Mutational analysis of a minibinder against a DUF3299 domain-containing protein

The target is a DUF3299 domain-containing protein from Cytophagales.

Target sequence: MRVVLILFAWLLQSPFQGWETLSRLELVSGFDDFLGEETEVPVFSEELKGFEGEIVTIEGYVIPLQTSREGDFFVLSRFPYNNCFFCGNAGPETVAEIYTKDKVATEDSRVRVTGRLELNANDPLHLFFILSEARVTPLD

Starting binder sequence: MSEELKKYLKRLKKHYGFVYDPEKGILYNPEGYIVFLFAEFDDEEIYEWLKRNGNVLLFIAKNSELSKKIHEYLESL

Backbone model:
């Protein structure tokens, strides 16, 4: 009995490694029905898909926005604000959509976020990675 | 500007309201905020960037406050 449990625990020793695990995807040519054009869509690795629905933790930088009309959320970036998406240096796999009731400091703050992971390949109005019911802890 | 890029930009405008100004190299969201500056990009680089970053552009399009922050940053350059 104990030997089987030890083998099972050993097979589950592939811990979530934050952005490194999230980055285990490929961008492939797809078709955006709204644009009627080719676009790039994510194909998530089997390892990454194994974390969908689980509570995970990532650390990153708060993109400086306070709120939207649709709820209490913010964007977390793998990279600091001045090196992120709109500088052309990073792609869509480097940002996450965070839903939390915690108060979050704005502007270049570094945080730890723990929440339930959802992967989005199909809805163009959401980011690839969504953390819901998230708890946010300042890291500075 | 290449025919592929013109066609893509026309559809992006029609379906999502983004407007590209080729003289300034500026992409605007549907509310008229600057969301990207393609200063040294050639047409192929712009086309590939748009295809790669489509979901983030659509996310920006739905979020007015994020678009305002990006606009303010780019104007300060």

All complexes described here are computed models, and the binding outcomes drawn from them are predictions rather than measurements.

For the Arg11Tyr/Tyr16Phe variant, altered in binder helix 1, binding to the target probably remains about the same. Neither it nor the starting design can be placed reliably on the target, so contacts cannot be compared. The starting design remains the parent, the best design so far, on which each new variant is built.

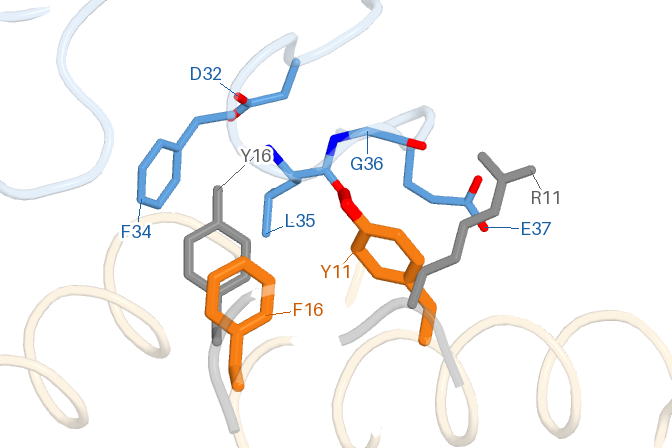
Arg11Tyr/Tyr16Phe near target Asp32, Phe34, Leu35 and Glu37, with old side chains in gray, new ones in orange and target residues in blue. These views use one predicted model apiece and draw its polar contacts as dashes; the discussion ignores those that don't recur across predictions.

The interface after Ile70Arg, in helix 3, is plausibly about as stable as before. Exchanging this hydrophobic side chain for a positive one leaves the binding mode undefined, and the mutation is not kept.

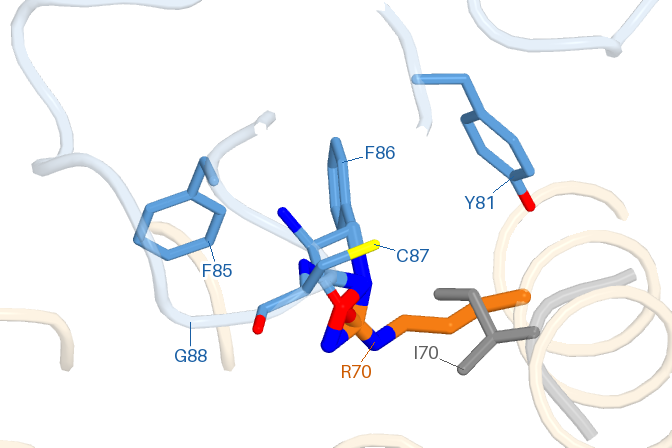
Ile70Arg with target Tyr81, Phe85, Phe86 and Cys87.

The prediction for Phe59Ile, in helix 2, is poorer binding. The aromatic ring may offer something that a smaller, branched side chain cannot, but neither complex is defined well enough to show what.

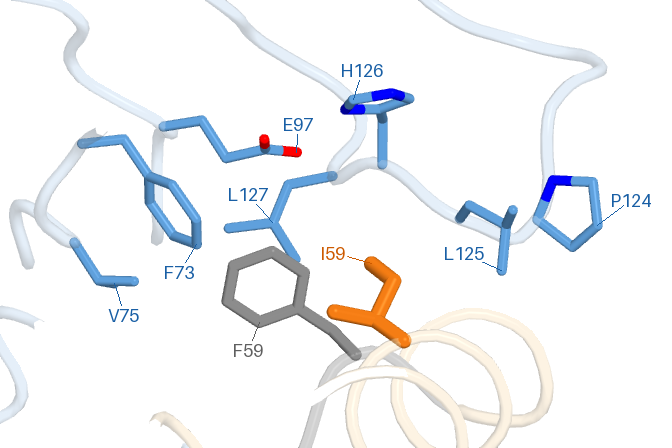
Phe59Ile with target Phe73, Val75, Glu97 and Leu127.

In predicted binding, the helix 2 variant Gly54His far outperforms the parent. The binder now takes up a defined position, with His54 hydrogen bonding to target Asp32 and resting against Asp32 and Thr39. The ring probably supplies an anchor that glycine lacks, and replacing a flexible glycine may also steady the helix. This variant becomes the parent.

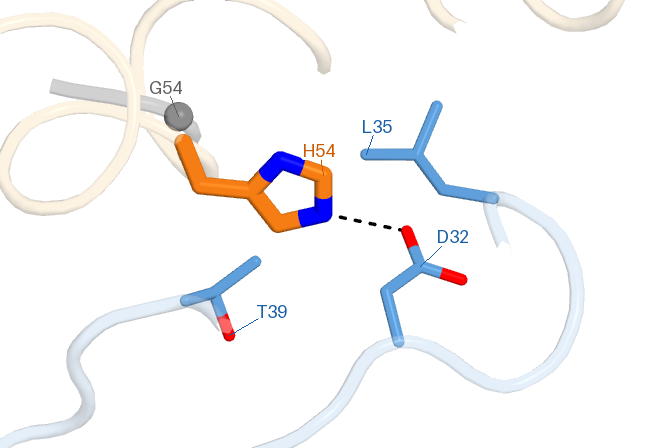
Gly54His with target Asp32, Leu35 and Thr39.

If Leu12Val/Leu74Ile is introduced, binding is likely to be poorer. In helix 1, the shorter Val12 still meets target Leu35, while in helix 3, Ile74 loses leucine's marginal contact with target Phe86 and Cys87. The salt bridge from binder Lys7 to target Glu37 also disappears, as does the packing of binder Glu65 against target Thr67. The two mutations' effects cannot be separated.

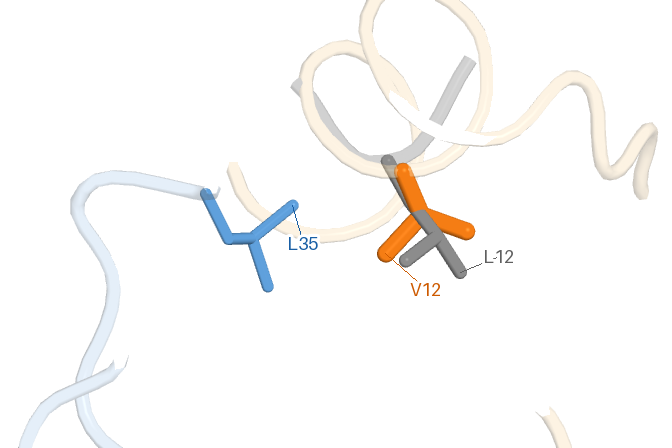
Leu12Val with target Leu35.

For the Asn53Phe variant, in helix 2, binding probably deteriorates. Asparagine lies against target Phe85, and phenylalanine keeps that contact while also reaching Gly91 and Pro92. The added contacts do not explain the decline.

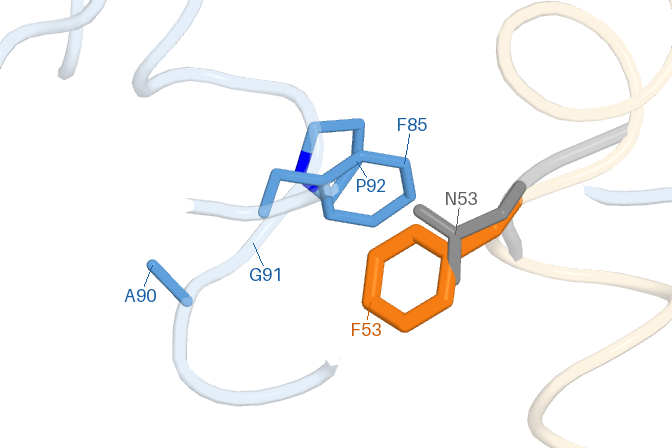
Asn53Phe with target Phe85, Gly91 and Pro92.

The interface after His54Tyr is plausibly more stable. Tyrosine retains the hydrogen bond to target Asp32 and the packing against Asp32 and Thr39, and extends to target Leu35 and Pro124. Elsewhere, binder Tyr73 gains contact with target Asn82, while binder Tyr16 loses its hydrogen bond to Asp32 and binder Lys51 its contact with Thr39. The larger ring seems to cover more nonpolar surface while still satisfying the carboxylate. His54Tyr is carried forward.

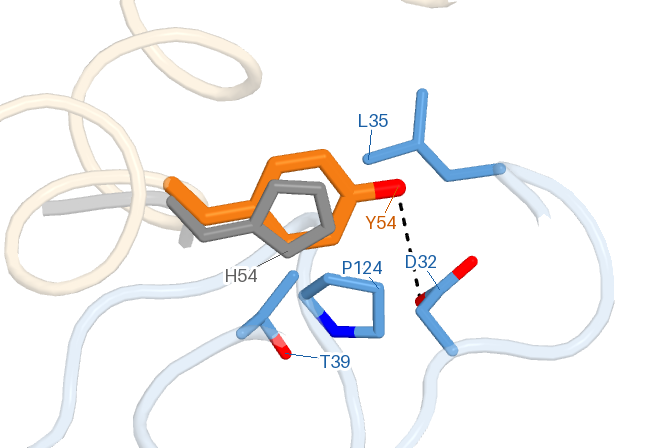
His54Tyr with target Asp32, Leu35, Thr39 and Pro124.

The prediction for Tyr54Glu/Phe59Glu is much poorer binding. In the parent, Tyr54 bonds to target Asp32, and Phe59 sits among target Phe73, Val75, Glu97 and Leu127; the variant has no dependable placement. Each glutamate would put a negative charge near an acidic target residue while removing aromatic packing, so either or both could be responsible.

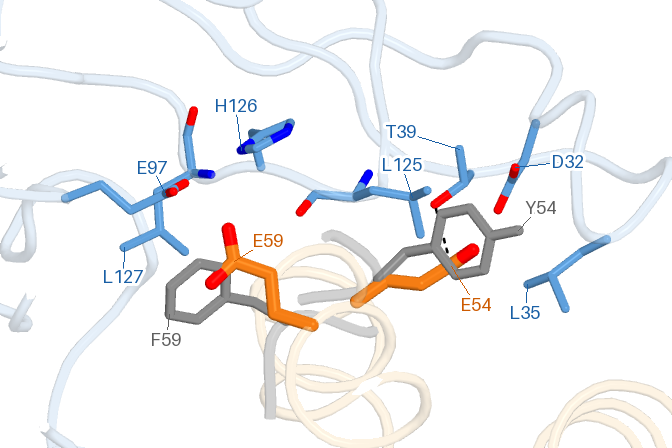
Tyr54Glu/Phe59Glu with target Asp32, Leu35, Thr39, Glu97 and Leu127.

The Tyr54Phe variant underperforms the parent in modeled binding. The ring still lies against target Asp32, Leu35 and Thr39, but the Asp32 hydrogen bond and the Pro124 contact are gone, and binder Tyr73 lets go of target Asn82. New hydrogen bonds, from binder Tyr16 to Asp32 and from binder Tyr8 to the backbone of target Glu38, apparently do not compensate. Since only a hydroxyl is removed, that group probably contributes to tyrosine's advantage.

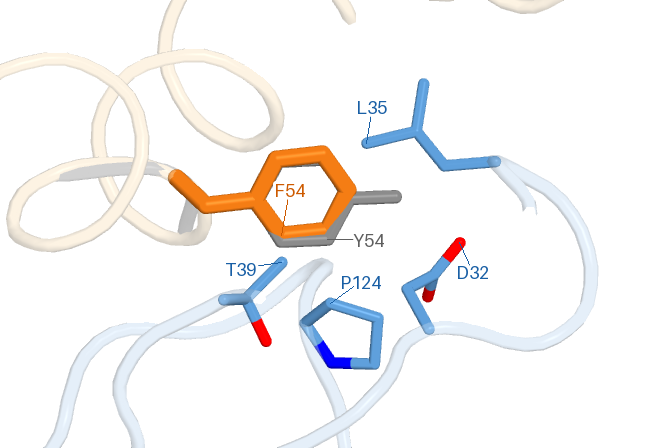
Tyr54Phe with target Asp32, Leu35, Thr39 and Pro124.

With Arg11Phe/Glu65Asp, binding is likely to be far poorer. Arg11 hydrogen bonds to the backbone of target Leu35 and lies along Leu35, Gly36 and Glu37, whereas Phe11 only rests against Phe34 and Leu35. Nearby, binder Leu12 and His15 lose their hold on Leu35 and Phe34, respectively. In the loop after helix 2, Glu65 bonds to the backbone of target Thr67 and touches Thr67 and Ser68, while Asp65 instead touches Gln66. A loosened helix 1 is a possible cause, although this pair does not isolate it.

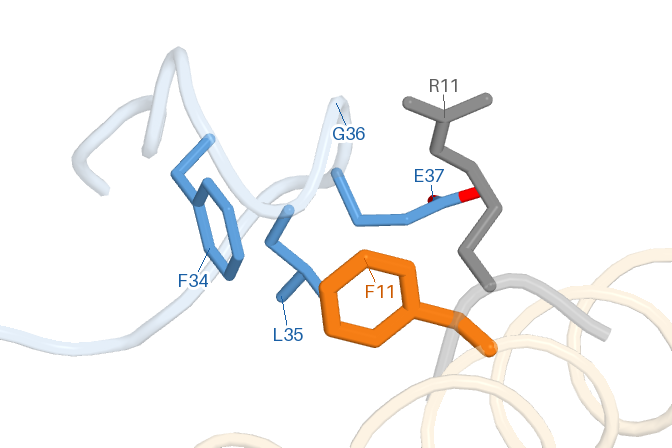
Arg11Phe with target Phe34, Leu35, Gly36 and Glu37.

For the Lys62Tyr variant, in helix 2, binding probably weakens. Both side chains contact target Leu125, but binder Leu58 now parts from Leu125 and binder Tyr54 from target Pro124. The bulky ring may disturb the fit of its neighbors without finding a new partner.

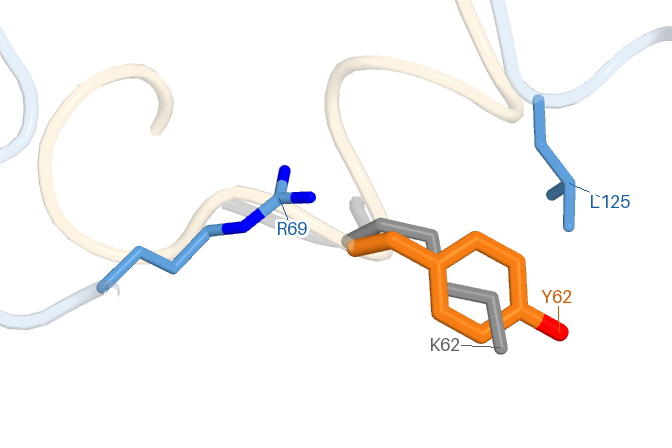
Lys62Tyr with target Arg69 and Leu125.

The interface after Lys51Tyr, also in helix 2, is plausibly much less stable. Lys51 lies against target Glu38 and shares a main-chain hydrogen bond with target Glu40, whereas the variant has no well-defined binding mode. A flexible, positive side chain probably suits this acidic strand better than a neutral ring.

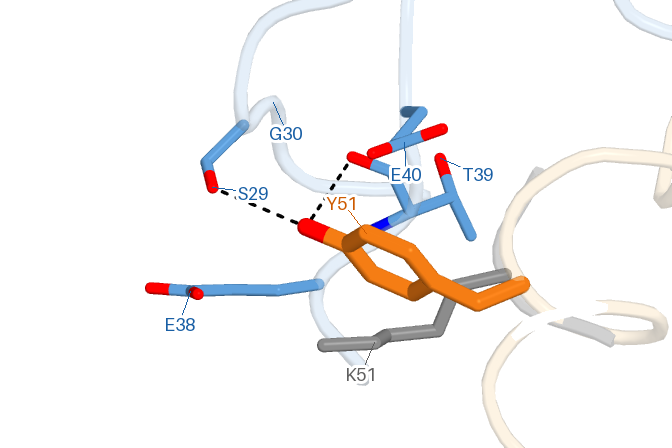
Lys51Tyr with target Glu38, Thr39 and Glu40.

The prediction for Glu65Asp/Ile70Glu is improved binding. Asp65 trades the contacts with target Thr67 and Ser68 for packing and a hydrogen bond with Gln66. Position 70 gives up target Phe86 and has no consistent partner as glutamate. Binder Ile60 shifts from Phe86 to target Leu65 and Val75, binder Lys51 regains target Thr39, and binder Tyr73 leaves target Tyr81 and Asn82. The gain may reflect better seating of helix 2, though neither mutation can be credited alone. Both are carried forward, and the tolerance of Asp65 here suggests that Arg11Phe drove the earlier loss.

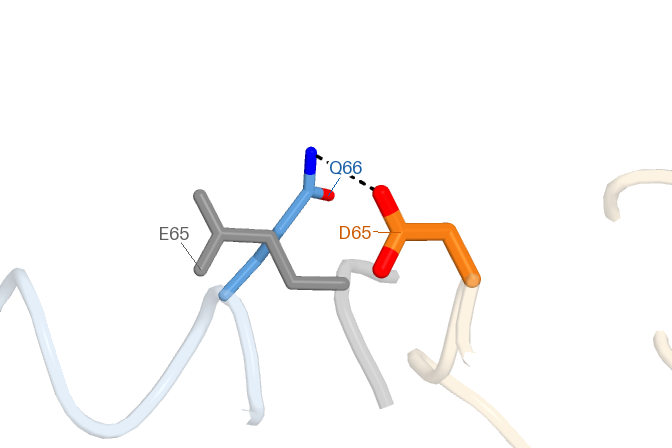
Glu65Asp with target Gln66, the old binder superimposed on the new pose.

In computed binding, the helix 3 variant Tyr73Arg falls far below the parent. Neither residue contacts the target consistently, so direct interactions do not explain the result. Binder Ile60, however, loses target Leu65, Val95 and Leu127, which suggests that the tyrosine helps maintain the binder shape that presents helix 2.

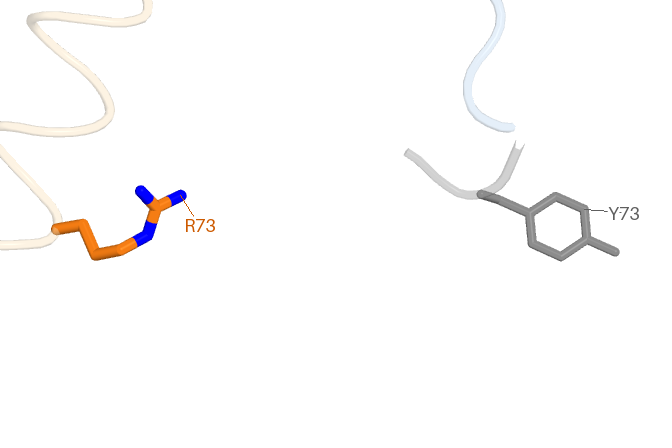
Tyr73Arg, the old binder superimposed on the new pose, with no target residue near enough to be drawn.

If Arg52Leu is made in helix 2, binding is likely to be much poorer. Arg52 lies against target Leu27 and Pro92, and with leucine the binder no longer docks in a defined way. Although both partners are nonpolar, a shorter hydrophobic side chain appears insufficient.

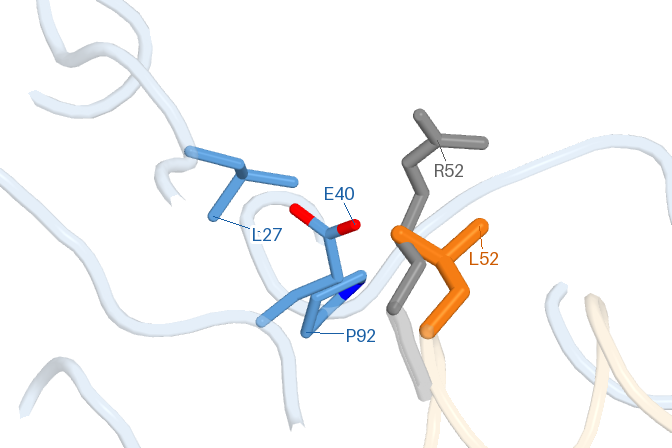
Arg52Leu with target Leu27, Glu40 and Pro92.

For the Tyr54Arg variant, binding probably deteriorates sharply. Arginine forms a salt bridge with target Asp32 and still touches Thr39 and Pro124, but loses Leu35. Binder Asn55 gains a hydrogen bond to the backbone of target Asp123, while binder Lys51 loses its main-chain bond to target Glu40 and binder Leu66 separates from target Pro64. Charge pairing seems a poor substitute for a ring that both packs and donates a hydrogen bond.

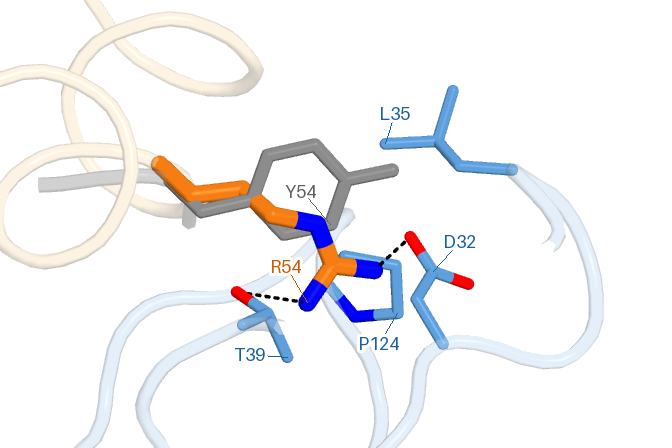
Tyr54Arg with target Asp32, Leu35, Thr39 and Pro124.

The interface after Arg52Ile is plausibly far less stable. Isoleucine keeps the contacts with target Leu27 and Pro92, yet binder Ile60 loses target Leu65 and binder Leu66 loses target Pro64. Together with Arg52Leu, this suggests that arginine's length or charge matters beyond its local packing.

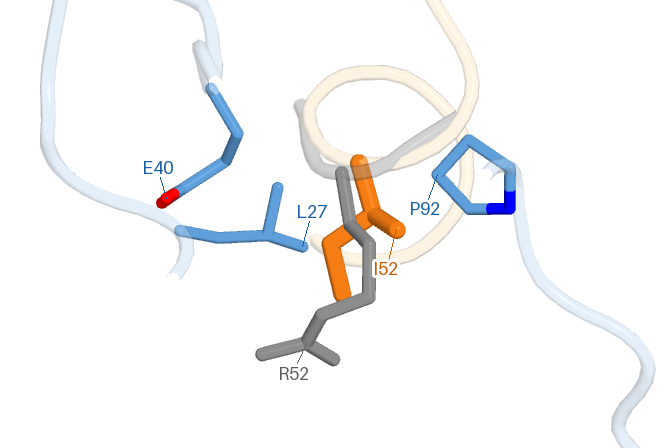
Arg52Ile with target Leu27, Glu40 and Pro92.

The prediction for Trp49Phe, in helix 2, is poorer binding. Tryptophan reaches target Phe86, whereas the smaller ring makes no lasting target contact. The salt bridge from binder Lys51 to target Glu38 is lost, along with the contacts of binder Ile60 and Leu66 with target Leu65 and Pro64, respectively. An added hydrogen bond from binder Asp65 to the backbone of target Gln66 apparently does not offset this.

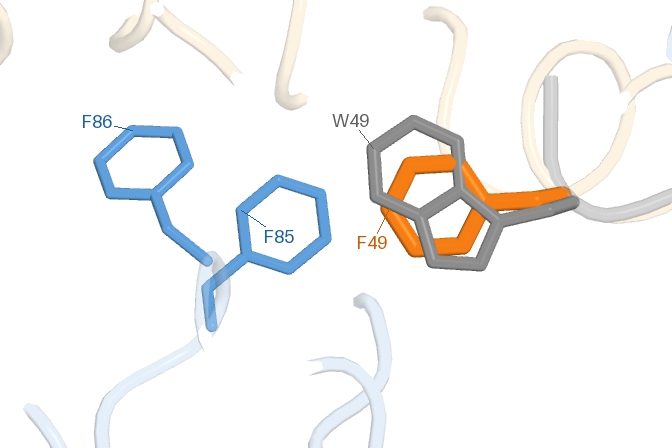
Trp49Phe with target Phe85 and Phe86.

The best design overall is the Glu65Asp/Ile70Glu variant, which differs from the start by Gly54Tyr/Glu65Asp/Ile70Glu. Its modeled interface is well defined, and its predicted binding is far better than that of the starting design.

Final binder sequence: MSEELKKYLKRLKKHYGFVYDPEKGILYNPEGYIVFLFAEFDDEEIYEWLKRNYNVLLFIAKNSDLSKKEHEYLESL

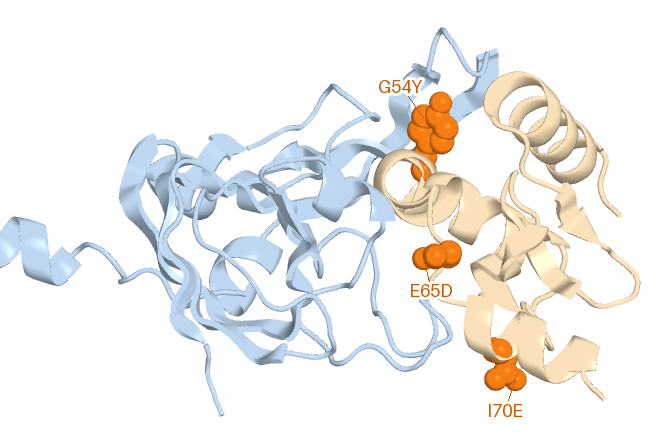
The final complex, with the target in pale blue, the binder in pale orange and the side chains that differ from the start as orange spheres.

The predictions favor an interface carried by binder helix 2. Position 54 does best with a ring that can hydrogen bond to target Asp32, with tyrosine ahead of histidine and phenylalanine and far ahead of glycine and arginine. Long, positive side chains are preferred at position 51, beside target Glu38, and at position 52, against target Leu27 and Pro92. Aromatic residues are favored at positions 49 and 59: tryptophan to reach target Phe86, and phenylalanine to meet target Phe73, Val75 and Leu127. Binder Val56, Ile60 and Leu66, though not mutated, add hydrophobic packing around target Phe85. On the flanks, the models support keeping binder Arg11 and Leu12 against target Leu35, and pairing binder Asp65, which bonds to target Gln66, with Glu70, although these positions were assessed in combinations.

The predictions disfavor acidic residues placed together at binder positions 54 and 59, new aromatic rings at 51, 53 or 62, branched aliphatic residues at 52 or 59, and arginine in place of Tyr73, even though that tyrosine has no steady partner on the target in the final model.